Student: How does a binder grip a helical surface where leucines, valines and alanines lie among lysines and acidic residues? The target is a CsbD-like protein from Bacilli.

Target: MSLENKFNQLKGSVKEGLGKLTGNEKLQAEGFTEKVVSKVKEAAEDAFDGVKNVASVVADKAADVKMQ

Starting binder: SKAERKVRKAIAKLVDTAREILSAIKNYLSDDIVDQLEDAIDDLDNGRVSGALDDILDDAEKEAEGKSEYVKNLVNVLILALNIAKAVIILLN

The two are predicted to dock like this:
């Protein structure tokens, strides 16, 4: 399985998990719970952006090694 | 690199959030579960995925089933945060 496919599977699984949490009305009613759900959502989004960029860098490094 | 630093910051945020959750609910969980979660969180903070992580999270989820909705919901958020951190560390390695 390619790195891109693994990334897409991760993204789908996280999106599903976050959807269940953010759609839970009881979670939205409790301030601390809402705060930590928002923190996880933001960190997950940052992780996805970073993983996408790391995948590009890894591909470039692999190409460099082959040329040696 | 800049991209790797961004990912490590995201992992740190996930770990910090998990610690914040655990601190809020640890009095409702057994000492054994809390200790195992703390150890697993520390491993993730150092870029390591404990071989026991999945079992620890499963045990925490099972213990939370006997608790209030507040505790159950927060354990589920904690589990999600740690699973994201785990998956991201694996993808980087």
């Amino acid at each position: 399985m390619s790195l891109e496919n693994k990334f897409n599977q991760l993204k789908g699984s996280v999106k599903e998990g976050l959807g269940k949490l953010t759609g839970n009305e009881k979670l939205q009613a409790e301030g601390f719970t809402e705060k930590v759900v928002s923190k996880v959502k933001e960190a997950a989004e940052d992780a996805f952006d970073g993983v996408k960029n790391v995948a590009s860098v890894v591909a470039d490094k692999a190409a460099d090694v082959k040329m040696q | 690199s800049k991209a790797e630093r961004k990912v490590r910051k995201a992992i740190a945020k996930l770990v910090d959030t998990a610690r914040e959750i655990l601190s809020a609910i640890k009095n409702y969980l057994s000492d054994d579960i809390v200790d195992q979660l703390e150890d697993a969180i520390d491993d993730l903070d150092n870029g390591r995925v404990s071989g026991a992580l999945d079992d620890i999270l499963d045990d925490a989820e099972k213990e939370a089933e006997g608790k209030s909705e507040y505790v159950k919901n927060l354990v589920n958020v904690l589990i999600l945060a740690l699973n994201i951190a785990k998956a991201v560390i694996i993808l980087l390695n």

Tutor: It has to cover the greasy patches without burying unpaired charges. The starting design does so with helices 1 and 4. Every structure here is modelled, and every effect on binding is a judgment computed from the predicted interface, not a measurement. Mutated positions always belong to the binder, and the residues they contact belong to the target.

Student: The first candidate has Ala10Gly and Glu20Asp in helix 1. Ala10 rests on Asp46 and Ala47, while Glu20 touches Phe32 and pairs with Lys35 and Lys39.

Tutor: It ranks worse, so the start remains the working design. Gly10 hardly reaches the target, and Asp20 keeps only the Lys39 salt bridge. Both side chains are probably too short.

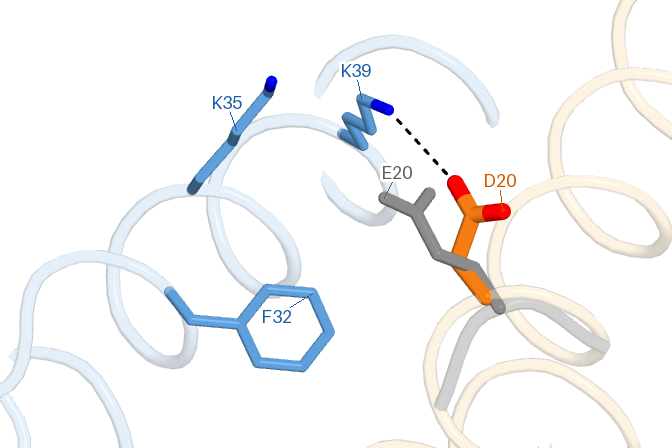
Glu20Asp by the target's Phe32, Lys35 and Lys39, with the old side chain gray, the new one orange and the target's residues blue. Each close-up shows one of several predicted models, with close polar atoms joined by dashes; the description keeps to bonds found in a majority of the models.

Student: What about Ala3Gly, Val7Leu, Lys13Arg and Leu91Ile? In helix 1, Ala3 meets Asn53 and Val54, Val7 meets Gly50 and Val51, and Lys13 meets Ala43 and Asp46. Helix 4's Leu91 touches Lys6 and Leu10.

Tutor: They are predicted to boost binding, and all carry forward. Gly3 makes a backbone hydrogen bond to Asn53, Leu7 covers Ala47 and Gly50, Arg13 pairs with Glu42 and Asp46, and Ile91 finds Val51. Nonpolar fit or charge pairing could be responsible.

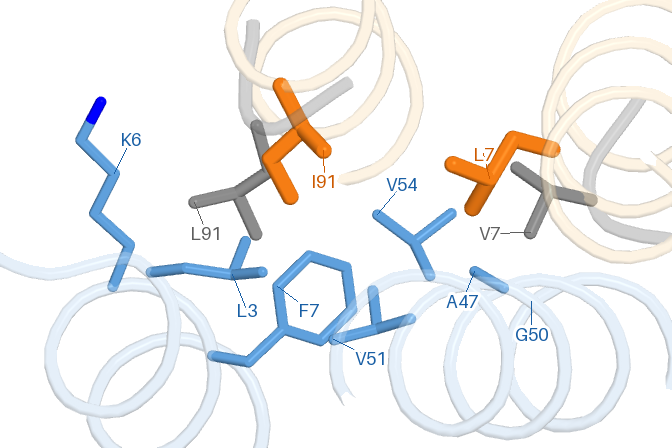
Leu91Ile and Val7Leu with the target's Lys6, Ala47, Gly50 and Val51.

Student: And Glu69Gln with Leu74Glu, in helix 4? Glu69 grazes Asn24 and Leu27, and Leu74 lies against Phe32 and Thr33.

Tutor: Predicted affinity is about the same, and neither is kept. Gln69 has no lasting partner. Glu74 retains leucine's contacts and hydrogen-bonds to Thr33, a gain perhaps offset by repulsion from Glu30.

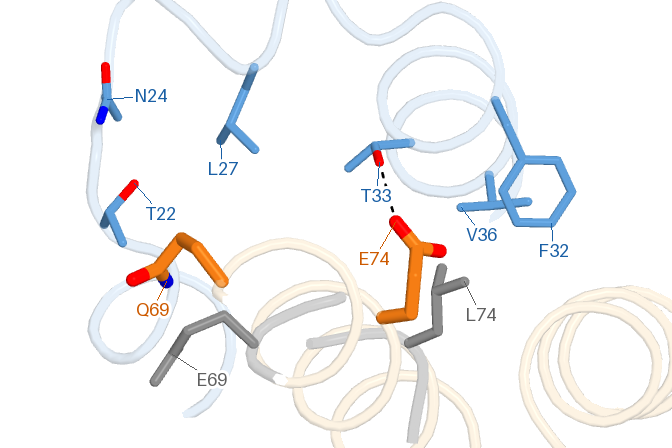
Leu74Glu and Glu69Gln near the target's Asn24, Leu27, Phe32 and Thr33.

Student: Also in helix 4, Val77 nestles among Leu21, Val36 and Val37, and Ile90 touches Lys6. What do Val77Ala and Ile90Leu do?

Tutor: The ranking hardly moves, so the working design stands. Ala77 loosens the nonpolar contact, while Leu90 makes a backbone hydrogen bond to Lys6 and the binder's Asn73 bonds to Asn24. These may compensate.

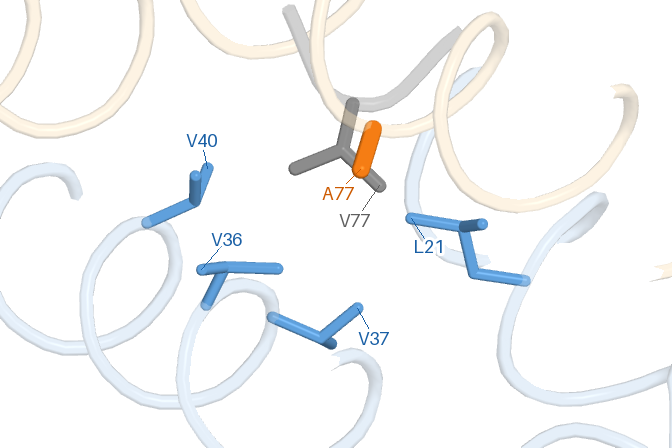
Val77Ala among the target's Leu21, Val36, Val37 and Val40.

Student: Take Gly3Glu, Glu4Leu, Leu74His and Ala87Tyr. Gly3 bonds to Asn53, Glu4 brushes Val54, Leu74 covers Phe32 and Thr33, and Ala87, in helix 4, meets Leu10.

Tutor: That candidate ranks far worse and is dropped. The complex can't be modelled reliably, leaving no new contacts to read. Tyrosine may be too large beside Leu10, though any of the mutations could contribute.

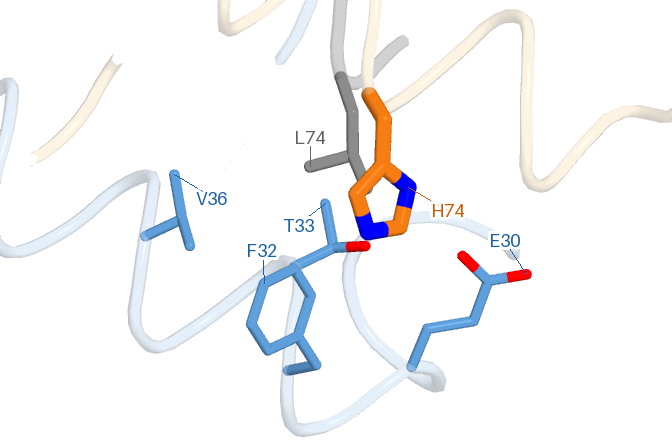
Leu74His near the target's Glu30, Phe32, Thr33 and Val36.

Student: How about Leu7Thr, Ala24Phe and Ala81Trp? Leu7 covers Ala47 and Gly50, helix 1's Ala24 touches Phe32, and helix 4's Ala81 skims Val40.

Tutor: Predicted affinity is much lower, and the binder's placement becomes uncertain. Large rings replacing alanines might prop the helices off the target, and threonine offers less nonpolar surface than leucine.

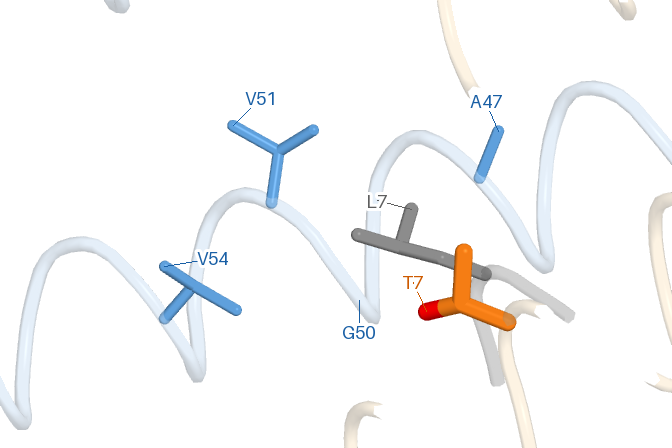
Leu7Thr, laid onto the earlier design's pose, by the target's Ala47, Gly50, Val51 and Val54.

Student: Suppose Glu20Asp comes with Glu69Met and Ala81Tyr. Glu20 holds Phe32, Lys35 and Lys39, Glu69 grazes Asn24 and Leu27, and Ala81 is just within reach of Val40.

Tutor: The set is predicted to diminish binding sharply, and no dependable arrangement emerges. Aspartate's shorter reach and another ring at 81 are both suspects.

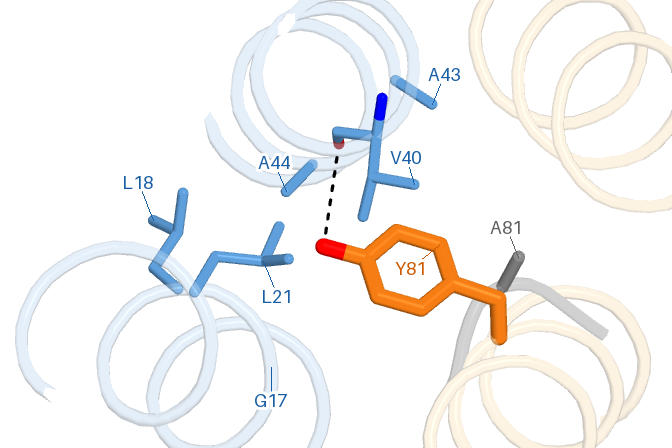
Ala81Tyr with the target's Leu18, Val40, Ala43 and Ala44.

Student: What of Ser1Asn, Glu20Gln, Leu74Ala and Ile84Met? Ser1, at the chain's tip, brushes Asn53, and helix 4's Ile84 touches Val14. Glu20 has its lysine partners, and Leu74 has Phe32 and Thr33.

Tutor: This ranks far worse, with no trustworthy complex. Glutamine cannot form salt bridges and alanine would cover less of Phe32, so several losses may add up.

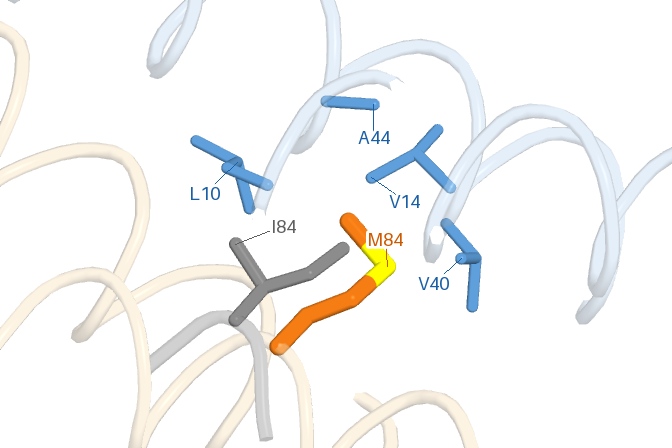
Ile84Met among the target's Leu10, Val14, Val40 and Ala44.

Student: And Ala10Asn with Val88Ile? Ala10 sits against Asp46 and Ala47, and Val88, in helix 4, only just reaches Ala47.

Tutor: Predicted affinity is lower, so neither stays. Yet Asn10 hydrogen-bonds to the backbone of Ala43, and Ile88 settles against Ala47. The contacts don't explain the decline.

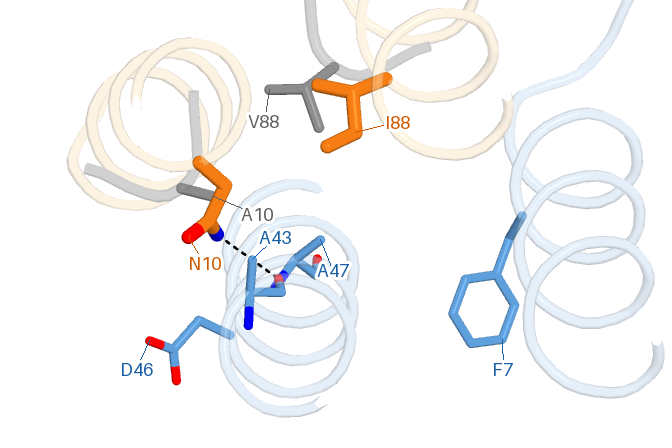
Ala10Asn and Val88Ile by the target's Ala43, Asp46 and Ala47.

Student: In helix 4, Tyr70 now leans on Ala29, and Ala87 on Leu10. What happens with Tyr70Arg and Ala87Ile?

Tutor: The pair ranks better and joins the working design. Arg70 forms a salt bridge with Glu30, and Ile87 spans Gln9 and Leu10. Opposite charges and broader nonpolar contact plausibly both help.

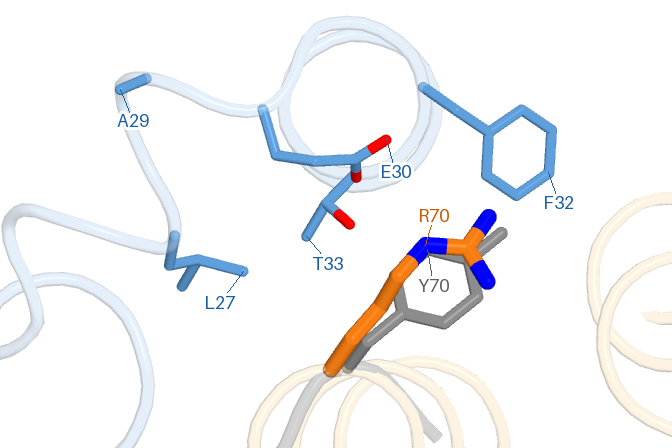
Tyr70Arg near the target's Ala29, Glu30 and Phe32.

Student: Consider Lys6Arg, Lys9Leu, Ala10Gly and Ala81Glu. In helix 1, the binder's Lys6 pairs with Asp49 and touches Gly50, Lys9 grazes Asp46, and Ala10 meets Ala47. Ala81 skims Val40.

Tutor: They are predicted to diminish binding greatly, and the model finds no convincing fit. Glycine may loosen helix 1, while glutamate would put a charge beside nonpolar Val40.

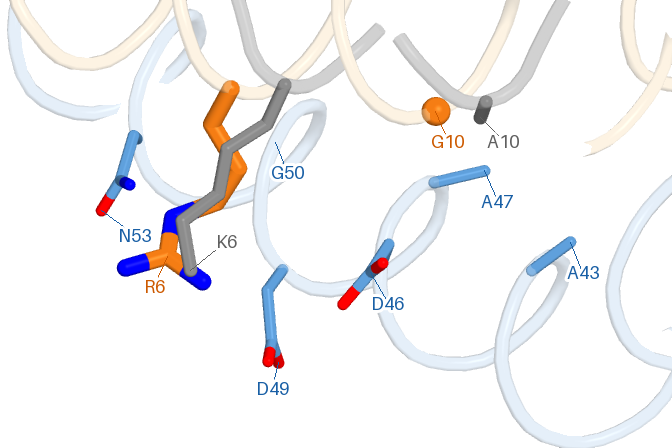
Lys6Arg and Ala10Gly opposite the target's Asp46, Ala47, Asp49 and Gly50.

Student: What about Arg13Lys, Ala24Thr and Ala81Ser? Arg13 pairs with Glu42 and Asp46, Ala24 touches Phe32, and Ala81 lies lightly against Val40.

Tutor: Predicted affinity is higher, and all are adopted. Lys13 keeps Asp46 and regains Ala43, while Thr24 and Ser81 keep the alanines' contacts. The binder's Glu69 now hydrogen-bonds to Thr22 and the backbone of Gly23, so a subtle reseating may explain the gain.

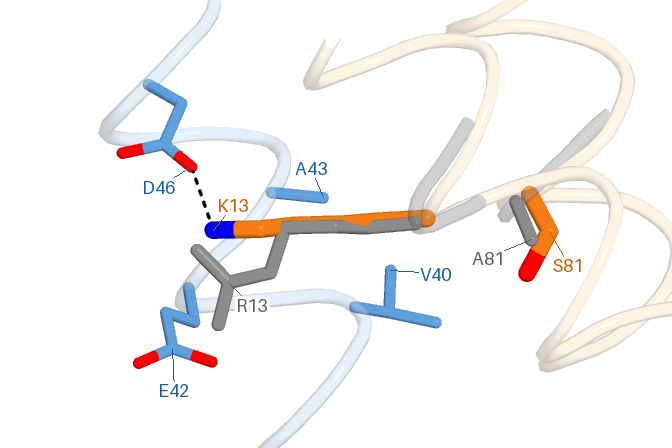
Arg13Lys and Ala81Ser with the target's Val40, Glu42, Ala43 and Asp46.

Student: How do Lys2Asn and Leu74Tyr fare? Lys2, in helix 1, brushes Asn53, and Leu74 covers Phe32 and Thr33.

Tutor: They rank worse and are set aside. Asn2 still brushes Asn53, and Tyr74 keeps leucine's partners while adding a hydrogen bond to Thr33. Nothing in those contacts accounts for the drop.

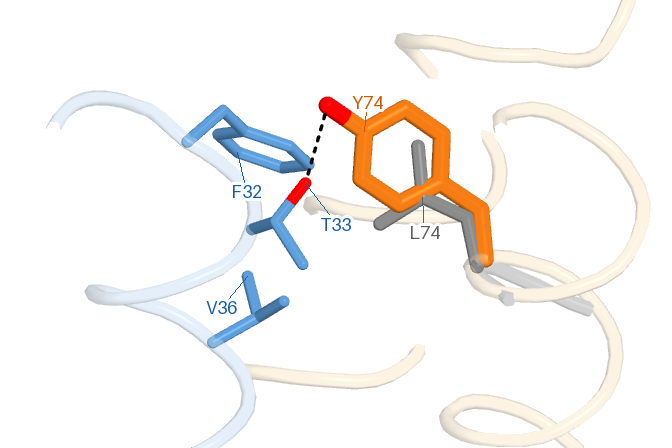
Leu74Tyr against the target's Phe32, Thr33 and Val36.

Student: And Asn76Gln with Ile87Ala? Asn76, in helix 4, rests on Lys20, and Ile87 on Gln9 and Leu10.

Tutor: That pair is predicted to diminish binding. Gln76 only grazes Lys20 and Leu21, Ala87 loses Gln9, and the binder's Glu69 releases the Thr22–Gly23 loop. Those losses seem to outweigh new contacts elsewhere.

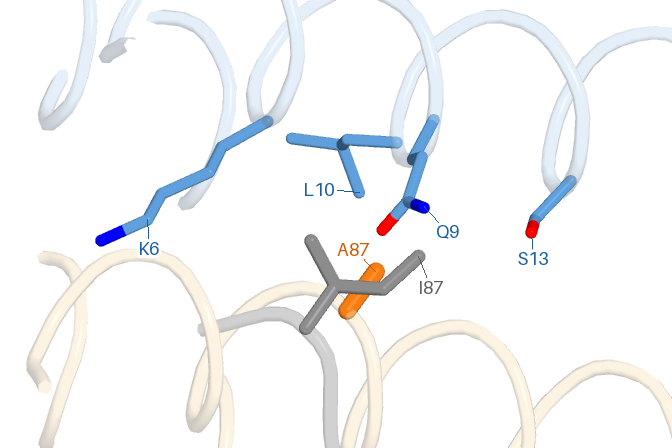
Ile87Ala by the target's Lys6, Gln9, Leu10 and Ser13.

Student: Take Leu7His, Leu14Phe, Ile21Val and Leu80His. In helix 1, Leu7 meets Ala47 and Gly50, Leu14 meets Val40 and Ala43, and Ile21 meets Val36. Helix 4's Leu80 covers Gly17, Leu18 and Val40.

Tutor: The candidate ranks far worse, and how it would sit is unclear. Polar histidines probably suit these greasy patches poorly, though the other mutations also reshape the core.

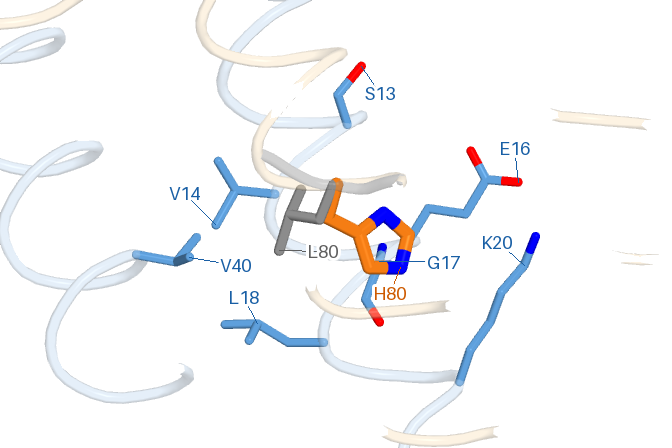
Leu80His, laid onto the earlier design's pose, near the target's Gly17, Leu18 and Val40.

Student: What about Arg70Lys and Ile87Leu? Arg70 pairs with Glu30, and Ile87 spans Gln9 and Leu10.

Tutor: Predicted affinity is much lower, despite the similar chemistry. Lys70 touches Glu30 without a salt bridge, Leu87 keeps isoleucine's partners, and the binder's Glu69 loses the loop. The missing polar links may matter, but a role for leucine's shape can't be excluded.

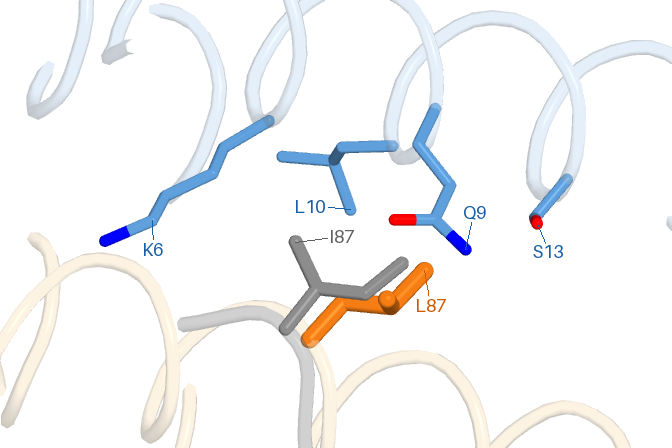
Ile87Leu by the target's Lys6, Gln9, Leu10 and Ser13.

Student: And Leu7His with Lys13Trp? Leu7 lies over Ala47 and Gly50, while Lys13 touches Ala43 and pairs with Asp46.

Tutor: These rank far worse, yielding no credible complex. Tryptophan cannot supply the charge that lysine and arginine both offered Asp46, and histidine again faces a nonpolar patch.

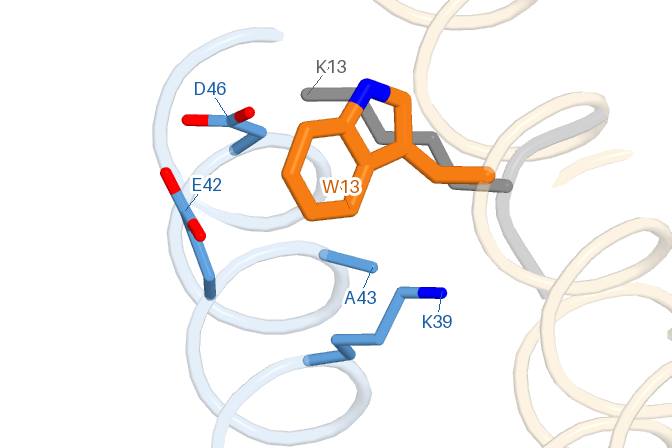
Lys13Trp near the target's Lys39, Glu42, Ala43 and Asp46.

Student: What of Leu7Phe, Glu20Gln, Leu80Lys and Ile87Met? Leu7 covers Ala47 and Gly50, Glu20 holds Phe32, Lys35 and Lys39, Leu80 meets Gly17, Leu18 and Val40, and Ile87 spans Gln9 and Leu10.

Tutor: They are predicted to diminish binding severely, and the docking is too doubtful to interpret. Burying lysine at 80 and removing the charge at 20 are plausible causes.

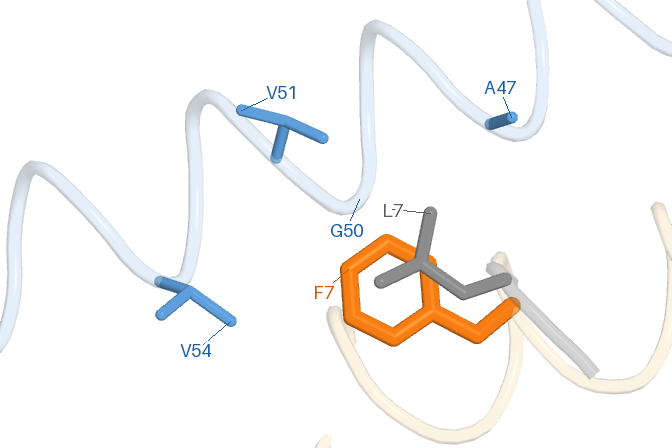
Leu7Phe over the target's Ala47, Gly50, Val51 and Val54.

Student: Which design comes out best overall?

Tutor: The one carrying Ala3Gly, Val7Leu, Ala24Thr, Tyr70Arg, Ala81Ser, Ala87Ile and Leu91Ile, with Lys13 restored. It ranks far better than the start, and its interface is predicted with confidence.

Final binder: SKGERKLRKAIAKLVDTAREILSTIKNYLSDDIVDQLEDAIDDLDNGRVSGALDDILDDAEKEAEGKSERVKNLVNVLILSLNIAKIVIIILN

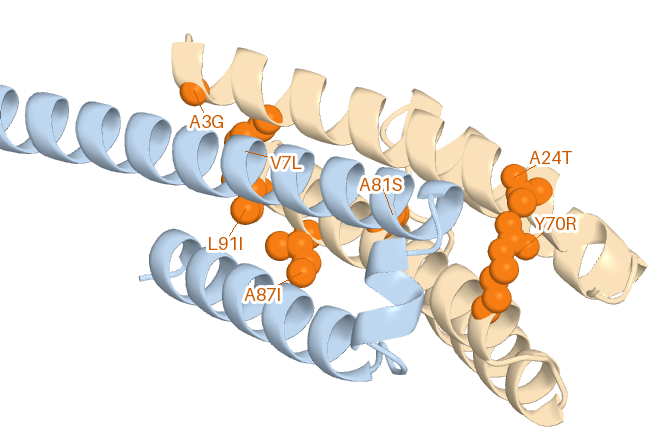
The whole final complex, with the target pale blue, the binder pale orange and the side chains that differ from the start as orange spheres.

Student: So what does this target want from a binder?

Tutor: The predictions favor an aliphatic core. The binder's Leu7, Leu14, Ile21, Leu74, Val77, Leu80, Ile84 and Ile87 cover the target's nonpolar surface, including Leu10, Val14, Leu18, Phe32, Val36, Val40 and Ala47. Positions 10, 24 and 81 do best with modest side chains: alanine, threonine and serine, respectively.

Around that core, they favor complementary charges with enough reach: the binder's Lys13 for Asp46, Glu20 for Lys35 and Lys39, and Arg70 for Glu30, with Glu69 hydrogen-bonding to the target's Thr22–Gly23 loop.

Mutations always came in groups, so individual effects remain inferences, and alanine at 77 and glutamate at 74 appear tolerated. Still, the predictions favor avoiding rings at 7, 24, 81 and 87, histidine or lysine at 80, glycine at 10, and anything that shortens or neutralizes Glu20.